Mutating a minibinder against a Kyanoviridae nuclease

The target is a PD-(D/E)XK nuclease domain-containing protein from Kyanoviridae.

Target sequence: MATHASRNTDQTGKHFEYFCEHLLSLCGHNVDEQVNVGLRPTGGAHNTDLIVDEEIIISLKYQDVAGTAEEKIPYEQMCLQHACETYGYKKAYILLAGPGWKHDDSYREGVFSQWMNTPDVVVINFDEFLDTFDLWNCFLSEVM

Starting binder: MSVSERIKDLKEKLKDASGKEAFEIVKNSGFGSPSELVNEVIQYYEDNPEEFDEFLEILFNAFR

Here is the predicted structure of the unmutated complex.
Amino acid sequence: MATHASRNTDQTGKHFEYFCEHLLSLCGHNVDEQVNVGLRPTGGAHNTDLIVDEEIIISLKYQDVAGTAEEKIPYEQMCLQHACETYGYKKAYILLAGPGWKHDDSYREGVFSQWMNTPDVVVINFDEFLDTFDLWNCFLSEVM
Amino acid sequence: MSVSERIKDLKEKLKDASGKEAFEIVKNSGFGSPSELVNEVIQYYEDNPEEFDEFLEILFNAFR
């Protein structure tokens, strides 16, 4: 019986980050990866995946299979709002990707907004990411 | 074709493609959306970061 070798489950997230960074860079954005933006409200270090054009935070959440990651979305929304207010970033996005999300439509539609005030944080999917940063011309745009 | 076969076919077709040709190859690849394509490629190369990087180089060069 063949056994599956021990897997690094972080590899799909790293691949997604690499893809997003390169696509943004190809389209002319300045991108910094794995940036410490400051402190969370709780005092711990807040490390983020991407900073775009020195002013926009993107938190990447790639999920292969359903797990506990869904409970982390509202926490990250609040921490990113804190970062925008405290450290001067203009906007933050939580980019949800991968087949493992069960409630991503709800998060993108603002299911928590009646209990949280995070006006500078938007939850998006990959298609919305392409629209937000005008990336269609570089990846799947119609020929100009 | 299976997902793995479509990814291999896409990679081979893109090696010599550019511009309009590259768009048609991706459009006809059988993936229903940019999100589906990205997800399937990431999962296919999960354990092989060097081949993932090679695929991305081929893909982005074709659209350059």
């Amino acid at each position: 019986m063949a056994t599956h070798a021990s897997r690094n489950t972080d590899q799909t997230g790293k691949h997604f980050e690499y893809f997003c960074e390169h696509l943004l860079s190809l389209c002319g954005h300045n991108v910094d990866e794995q940036v410490n933006v400051g402190l969370r409200p709780t005092g711990g270090a807040h490390n983020t995946d991407l900073i775009v054009d020195e002013e926009i935070i993107i938190s990447l959440k790639y999920q292969d299979v359903a797990g506990t990651a869904e409970e982390k979305i509202p926490y990250e929304q609040m921490c990113l709002q804190h970062a925008c207010e405290t450290y001067g970033y203009k906007k933050a996005y939580i980019l949800l990707a991968g087949p493992g999300w069960k409630h991503d439509d709800s998060y993108r539609e603002g299911v928590f907004s009646q209990w949280m005030n995070t006006p500078d944080v938007v939850v998006i999917n990959f298609d919305e990411f392409l629209d937000t940063f005008d990336l269609w011309n570089c990846f799947l745009s119609e020929v100009m | 074709m299976s997902v793995s076969e479509r990814i291999k076919d896409l990679k081979e077709k893109l090696k010599d493609a550019s511009g309009k040709e590259a768009f048609e190859i991706v459009k006809n690849s059988g993936f229903g959306s940019p999100s589906e394509l990205v997800n399937e490629v990431i999962q296919y190369y999960e354990d092989n970061p060097e081949e993932f990087d090679e695929f991305l180089e081929i893909l982005f060069n074709a659209f350059r």

Every structure here is computed, and every verdict on binding comes from a prediction of the interface rather than a measurement.

Round 1. We begin with I42Y/Q43W/L59I, taking the starting binder as our baseline. In helix 3, I42 nestles against target T12, H15, F16 and Y62, while Q43 grazes target Y62, D64 and P99. In helix 4, L59 rests on target F139. Predicted binding trails the baseline badly. No reliable pose emerges, perhaps because the new aromatic rings crowd a closely fitted patch.

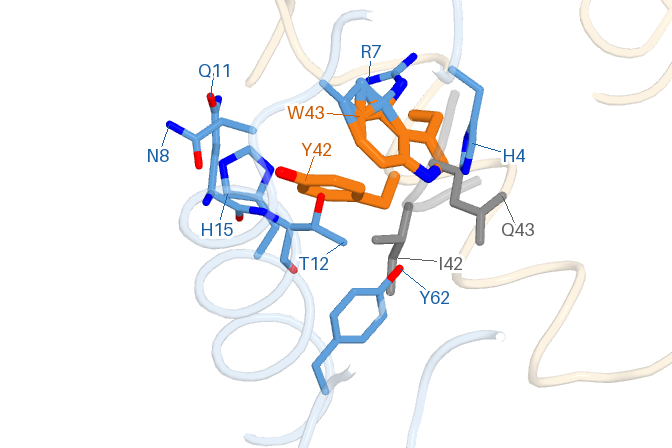
I42Y/Q43W near target T12, H15 and Y62, with old side chains gray, new ones orange and target residues blue. Each close-up shows one of several predicted models, with close polar atoms joined by dashes; the text follows the consensus of the predictions, so the two can differ.

Round 2. Next is F23K/F52Y/E57D. F23, in helix 2, leans on target V143. In helix 4, F52 lies against target H15 and Y18, and E57 has no steady partner. The predicted effect is much stronger binding, so this becomes the baseline. Y52 keeps the ring contacts and adds a hydrogen bond to the target's H15 backbone, K23 bonds to its N137 backbone, and D57 brushes its Y18. Binder N39 also switches its hydrogen bond from target G98 to Y62. The added polar contacts plausibly help, but we cannot credit any one mutation.

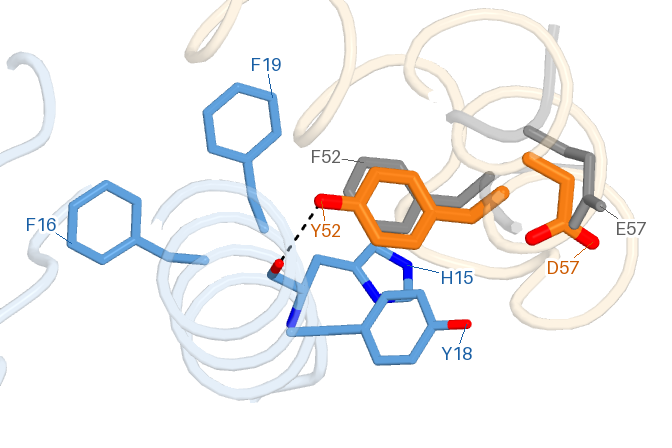
F52Y/E57D beside target H15, F16, Y18 and F19.

Round 3. Now consider L37I/R64H. L37, in helix 3, makes no lasting target contact, and the binder's terminal R64 just reaches target L26. Placed in the baseline, the pair shifts predicted binding sharply for the worse. There is no dependable pose, and such sparse original contacts do not explain why.

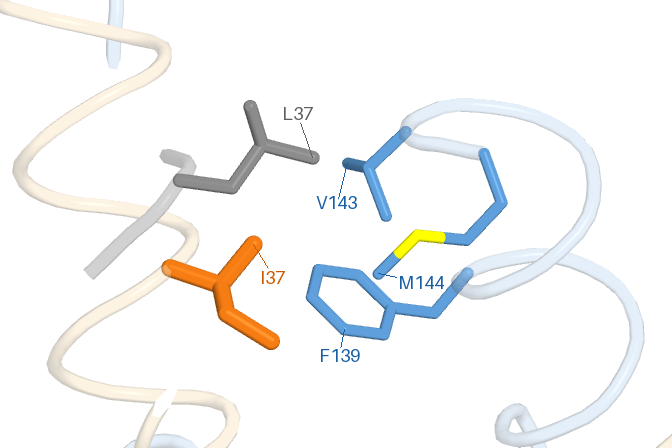
L37I with target F139, V143 and M144.

Round 4. G32F/F60L changes a loop glycine that has no steady target contact and a helix 4 ring seated among target F19, H22, L23 and L26. The computed effect on binding is a large reduction, with no convincing pose. Leucine may underfill that largely hydrophobic pocket, or the loop may need glycine's flexibility.

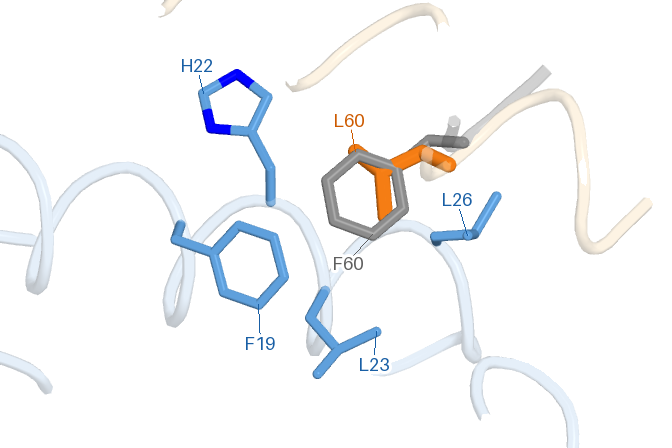
F60L among target F19, H22, L23 and L26.

Round 5. In S33P/L56K, the loop serine has no regular partner, while L56, in helix 4, lies on target Y18 and F19. The variant's modelled binding greatly underperforms the baseline, and its placement is uncertain. Burying lysine's charge against those rings is probably costly, though proline could also distort the loop.

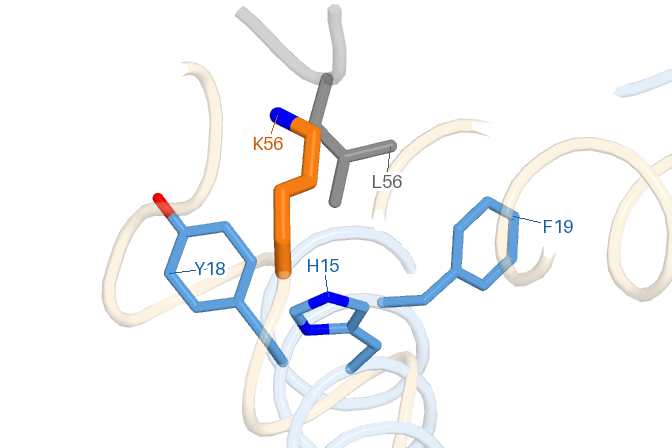
L56K near target H15, Y18 and F19, with the variant laid onto the baseline's pose.

Round 6. We return to helix 3 with I42M/Q43A. I42 sits against target T12, H15, F16 and Y62, and Q43 skims target Y62 and D64. Predicted binding falls far behind the baseline. M42 keeps the same neighbors, while A43 loses touch. Binder S35 gains a hydrogen bond to target D127, but N39 and Y45 lose theirs to target Y62 and H15. Flexible methionine may hold this region less precisely than branched isoleucine, although losing glutamine could matter too.

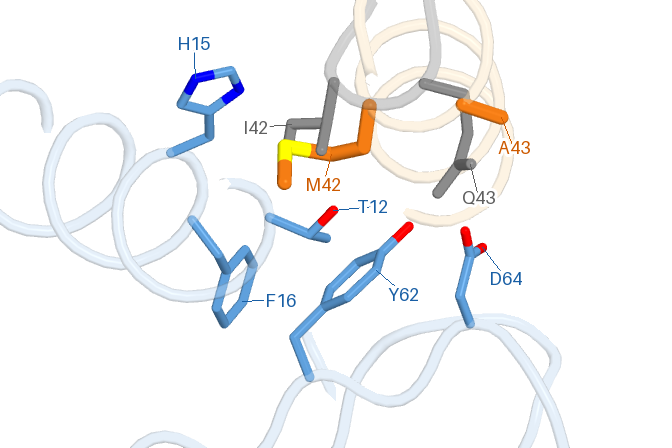
I42M/Q43A with target T12, H15, F16, Y62 and D64.

Round 7. Take V38P/Y52L. V38, in helix 3, touches target F16, F19 and F126, and Y52 lies on target H15 and Y18, bonding to the H15 backbone. The expected effect is far weaker binding. No trustworthy pose appears. Proline can disrupt a helix, and leucine offers neither ring nor hydroxyl, so either could be responsible.

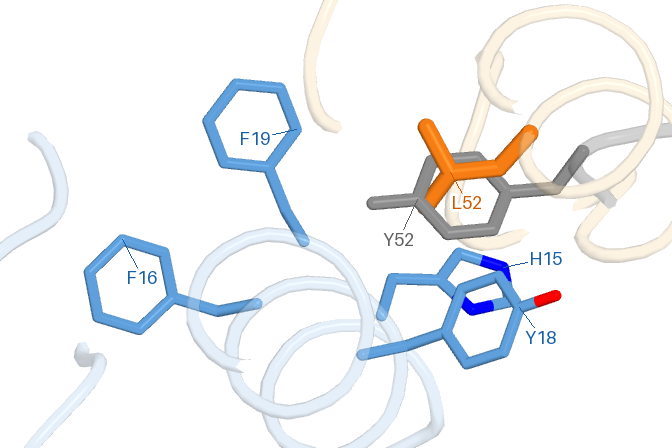
Y52L beside target H15, Y18 and F19, overlaid on the baseline's pose.

Round 8. D53G/F60L alters helix 4, where D53 rests on target Y18 and F60 occupies the pocket of target F19, H22, L23 and L26. These mutations shift predicted binding very unfavorably and leave the pose unresolved. F60L has now fared poorly with different companions, suggesting the ring matters, though glycine may also loosen the helix.

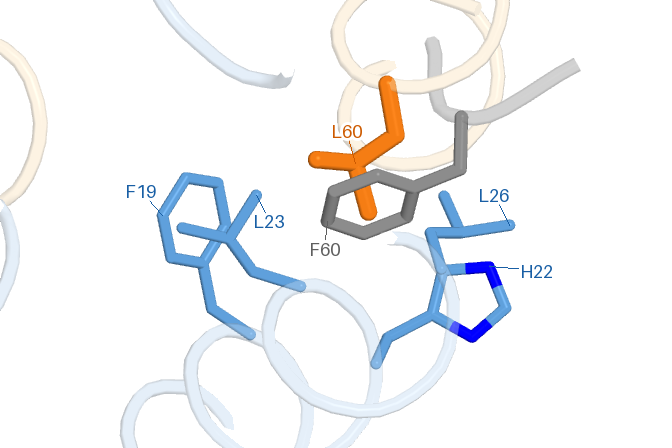
F60L with target F19, H22, L23 and L26.

Round 9. Next comes P34D/Y52F. P34, at the start of helix 3, meets target L130, W136 and L140, and Y52 hydrogen-bonds to the target's H15 backbone. The predicted effect is a steep reduction in binding, without a credible pose. The starting binder has a modelled interface with F52 in place, so I suspect the charged aspartate among hydrophobic neighbors more than the missing hydroxyl.

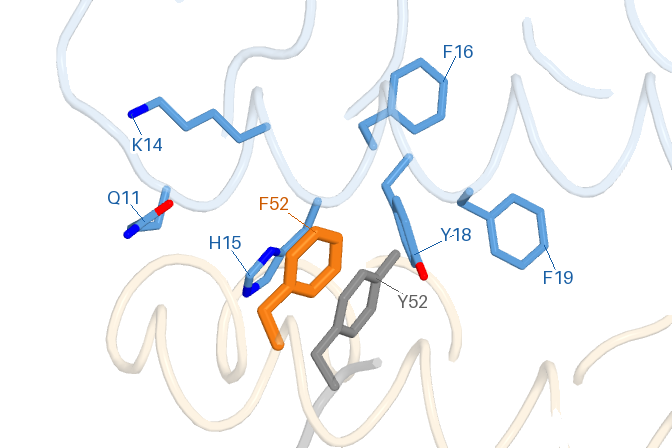
Y52F near target H15, Y18 and F19, superimposed on the baseline's pose.

Round 10. In Y45N/D57V/R64V, Y45 of helix 3 has a backbone hydrogen bond with target H15, while D57 and R64 lightly touch target Y18 and L26, respectively. The variant is expected to bind far less well than the baseline. No pose is secure, and the contacts offer little explanation, since asparagine could keep a backbone bond.

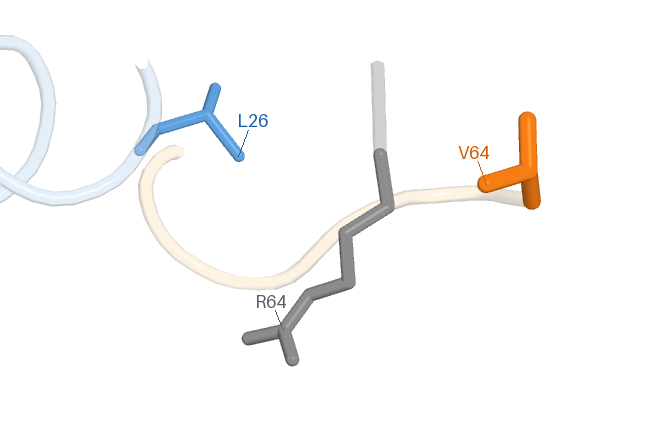
R64V beside target L26, with the variant placed on the baseline's pose.

Round 11. Now we try V38W/D53L/R64V. V38 faces target F16, F19 and F126, D53 meets target Y18, and R64 grazes target L26. Computed binding lags far behind the baseline, and the binder cannot be placed reliably. Tryptophan may be too large for valine's space, though the other mutations could contribute.

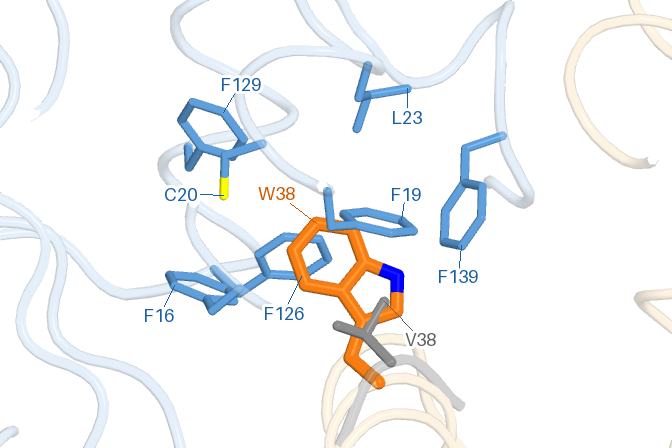
V38W among target F16, F19 and F126, laid onto the baseline's pose.

Round 12. P34L/L56V changes the proline against target L130, W136 and L140 and the leucine against target Y18 and F19. Binding is predicted to get stronger, and we carry both mutations forward. L34 contacts target F19, F126 and L130, while V56 keeps the old partners and adds target H22. D57 gains a hydrogen bond to target Y18 and F60 reaches target F139, although K23 loses its hydrogen bond and V38 leaves target F16. Together, a longer hydrophobic side chain and a shorter one seem to seat the helices better.

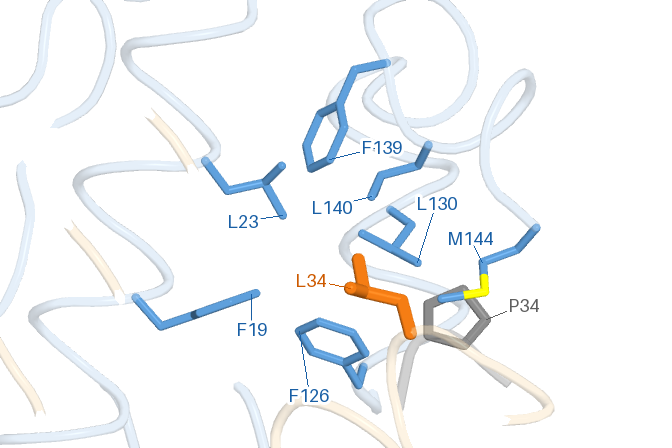
P34L with target F19, F126, L130 and F139.

Round 13. Consider S35V/F60V. S35, in helix 3, touches target F126, and F60 contacts target F19, H22, L23, L26 and F139. The pair shifts modelled binding strongly downward, with no settled pose. As with leucine, valine probably leaves the F60 pocket underfilled, though again a second mutation clouds the comparison.

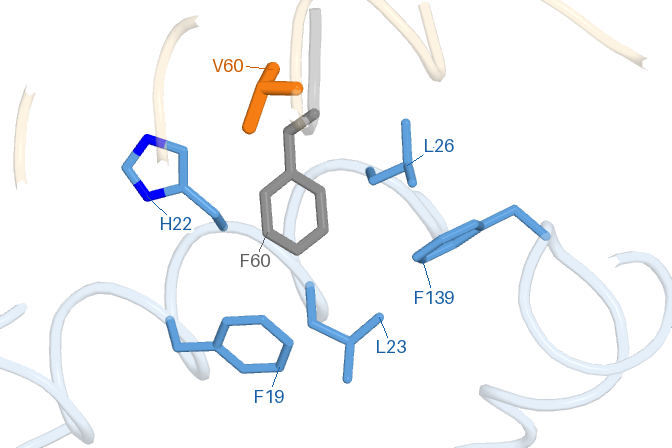
F60V among target F19, H22, L23, L26 and F139, overlaid on the baseline's pose.

Round 14. In L34F/Y52R, L34 lies against target F19, F126 and L130, and Y52 against target H15 and Y18. The expected effect on binding is a major reduction. We get no reliable pose. Phenylalanine may overfill leucine's space, and arginine may be a poor substitute for tyrosine's ring and hydrogen bond.

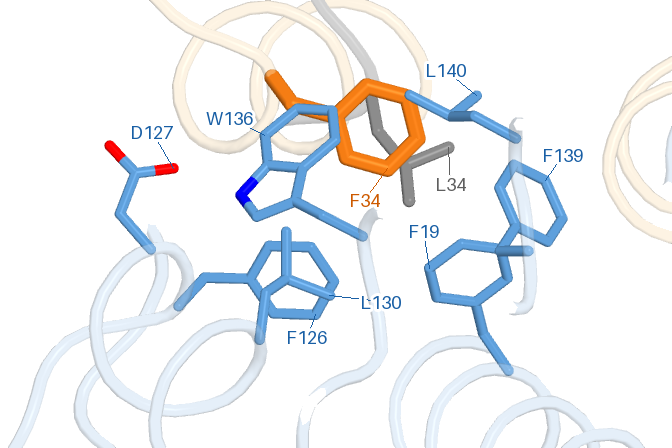
L34F with target F19, F126, L130 and F139.

Round 15. Next is K23F/N39T/E46K. K23 skims target E142 and V143, and N39, in helix 3, hydrogen-bonds to target Y62. The loop residue E46 rests on target T12, near the like charge of target D64. Predicted binding substantially underperforms the baseline. Yet K46 forms a salt bridge with target D64 and a backbone bond with target Q11, and F23 meets target L140. Meanwhile T39 loses the hydrogen bond, L34 leaves target F19, and V38 leaves target F126. Those losses may outweigh the attractive new charge pair.

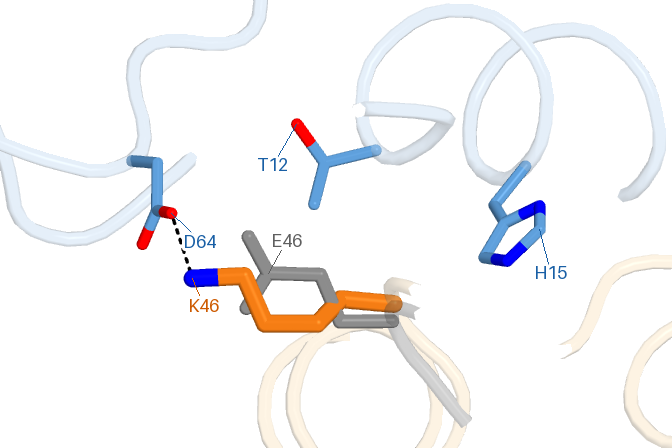
E46K near target T12, H15 and D64.

Round 16. N39Y/Y52H/D57W replaces residues that hydrogen-bond to the target: N39 to Y62, Y52 to the H15 backbone, and D57 to Y18 and H22. Modelled binding comes in far below the baseline, with no firm pose. The bulky rings at 39 and 57 and the shorter histidine probably cannot preserve that bonding geometry.

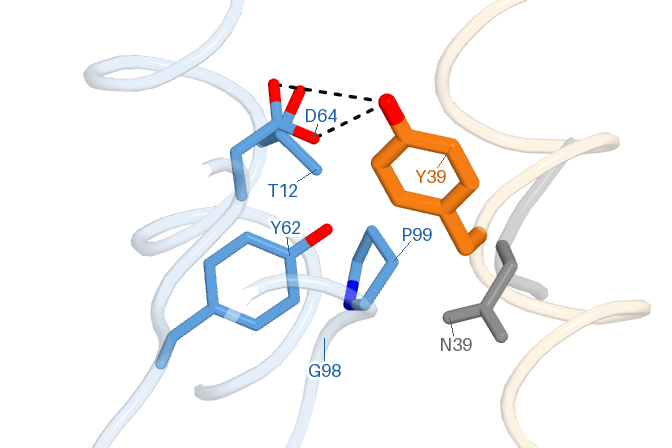
N39Y near target Y62, D64, G98 and P99.

Round 17. Now take N39D/F63L. N39 bonds to target Y62, and F63, in helix 4, lies on target F139 and V143. The computed effect is stronger binding, so both mutations are kept. D39 retains the hydrogen bond and adds contact with target P99, while L63 sits between target L26 and F139. V38 loses touch with target F126. Aspartate may accept the bond better at much the same size, or leucine may fit its site better; we cannot separate the two.

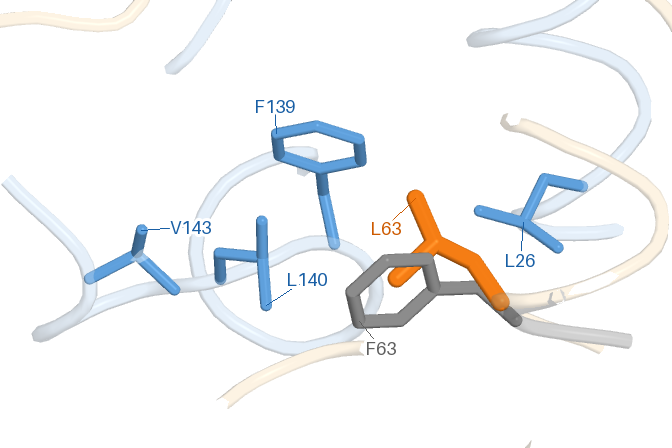
F63L with target L26, F139, L140 and V143.

The best design overall comes from round 17 and carries F23K/P34L/N39D/F52Y/L56V/E57D/F63L. Its interface is confidently modelled, and its predicted binding far exceeds the starting binder's.

Final binder: MSVSERIKDLKEKLKDASGKEAKEIVKNSGFGSLSELVDEVIQYYEDNPEEYDEFVDILFNALR

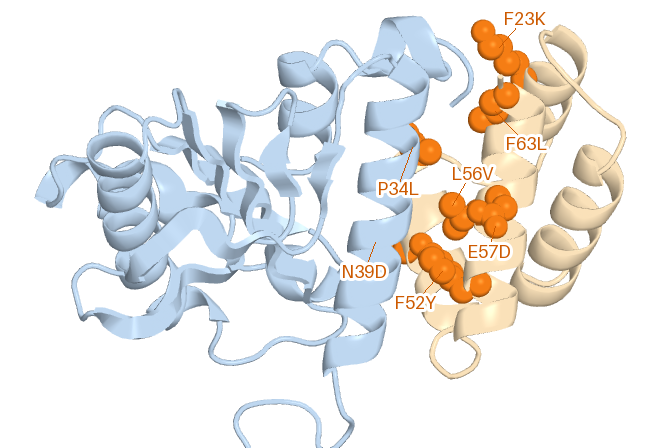
The final complex, with the target pale blue, the binder pale orange and side chains that differ from the start as orange spheres.

So what does this target want? The predictions favor well-sized hydrophobic side chains on helices 3 and 4. Binder L34, V38, V56 and F60 gather around target F19, with the F60 ring also reaching target H22, L23, L26 and F139. Branched I42 fits against target T12, H15, F16 and Y62, and L63 covers target L26 and F139.

Around that core, they favor precise polar partners: tyrosine at 52 for the target's H15 backbone, and short aspartates at 39 for target Y62 and at 57 for target Y18 and H22. Binder Y45 keeps its backbone bond with target H15, and the acidic E46 and D47 form salt bridges with target R7.

Because the mutations always come in groups, the cautions are inferences. The predictions argue against shrinking F60, placing charges at 34 or 56, putting proline at 38, and forcing large rings into 34, 38, 39 or 42. They also suggest that a new salt bridge is a poor trade if the surrounding packing and hydrogen bonds give way.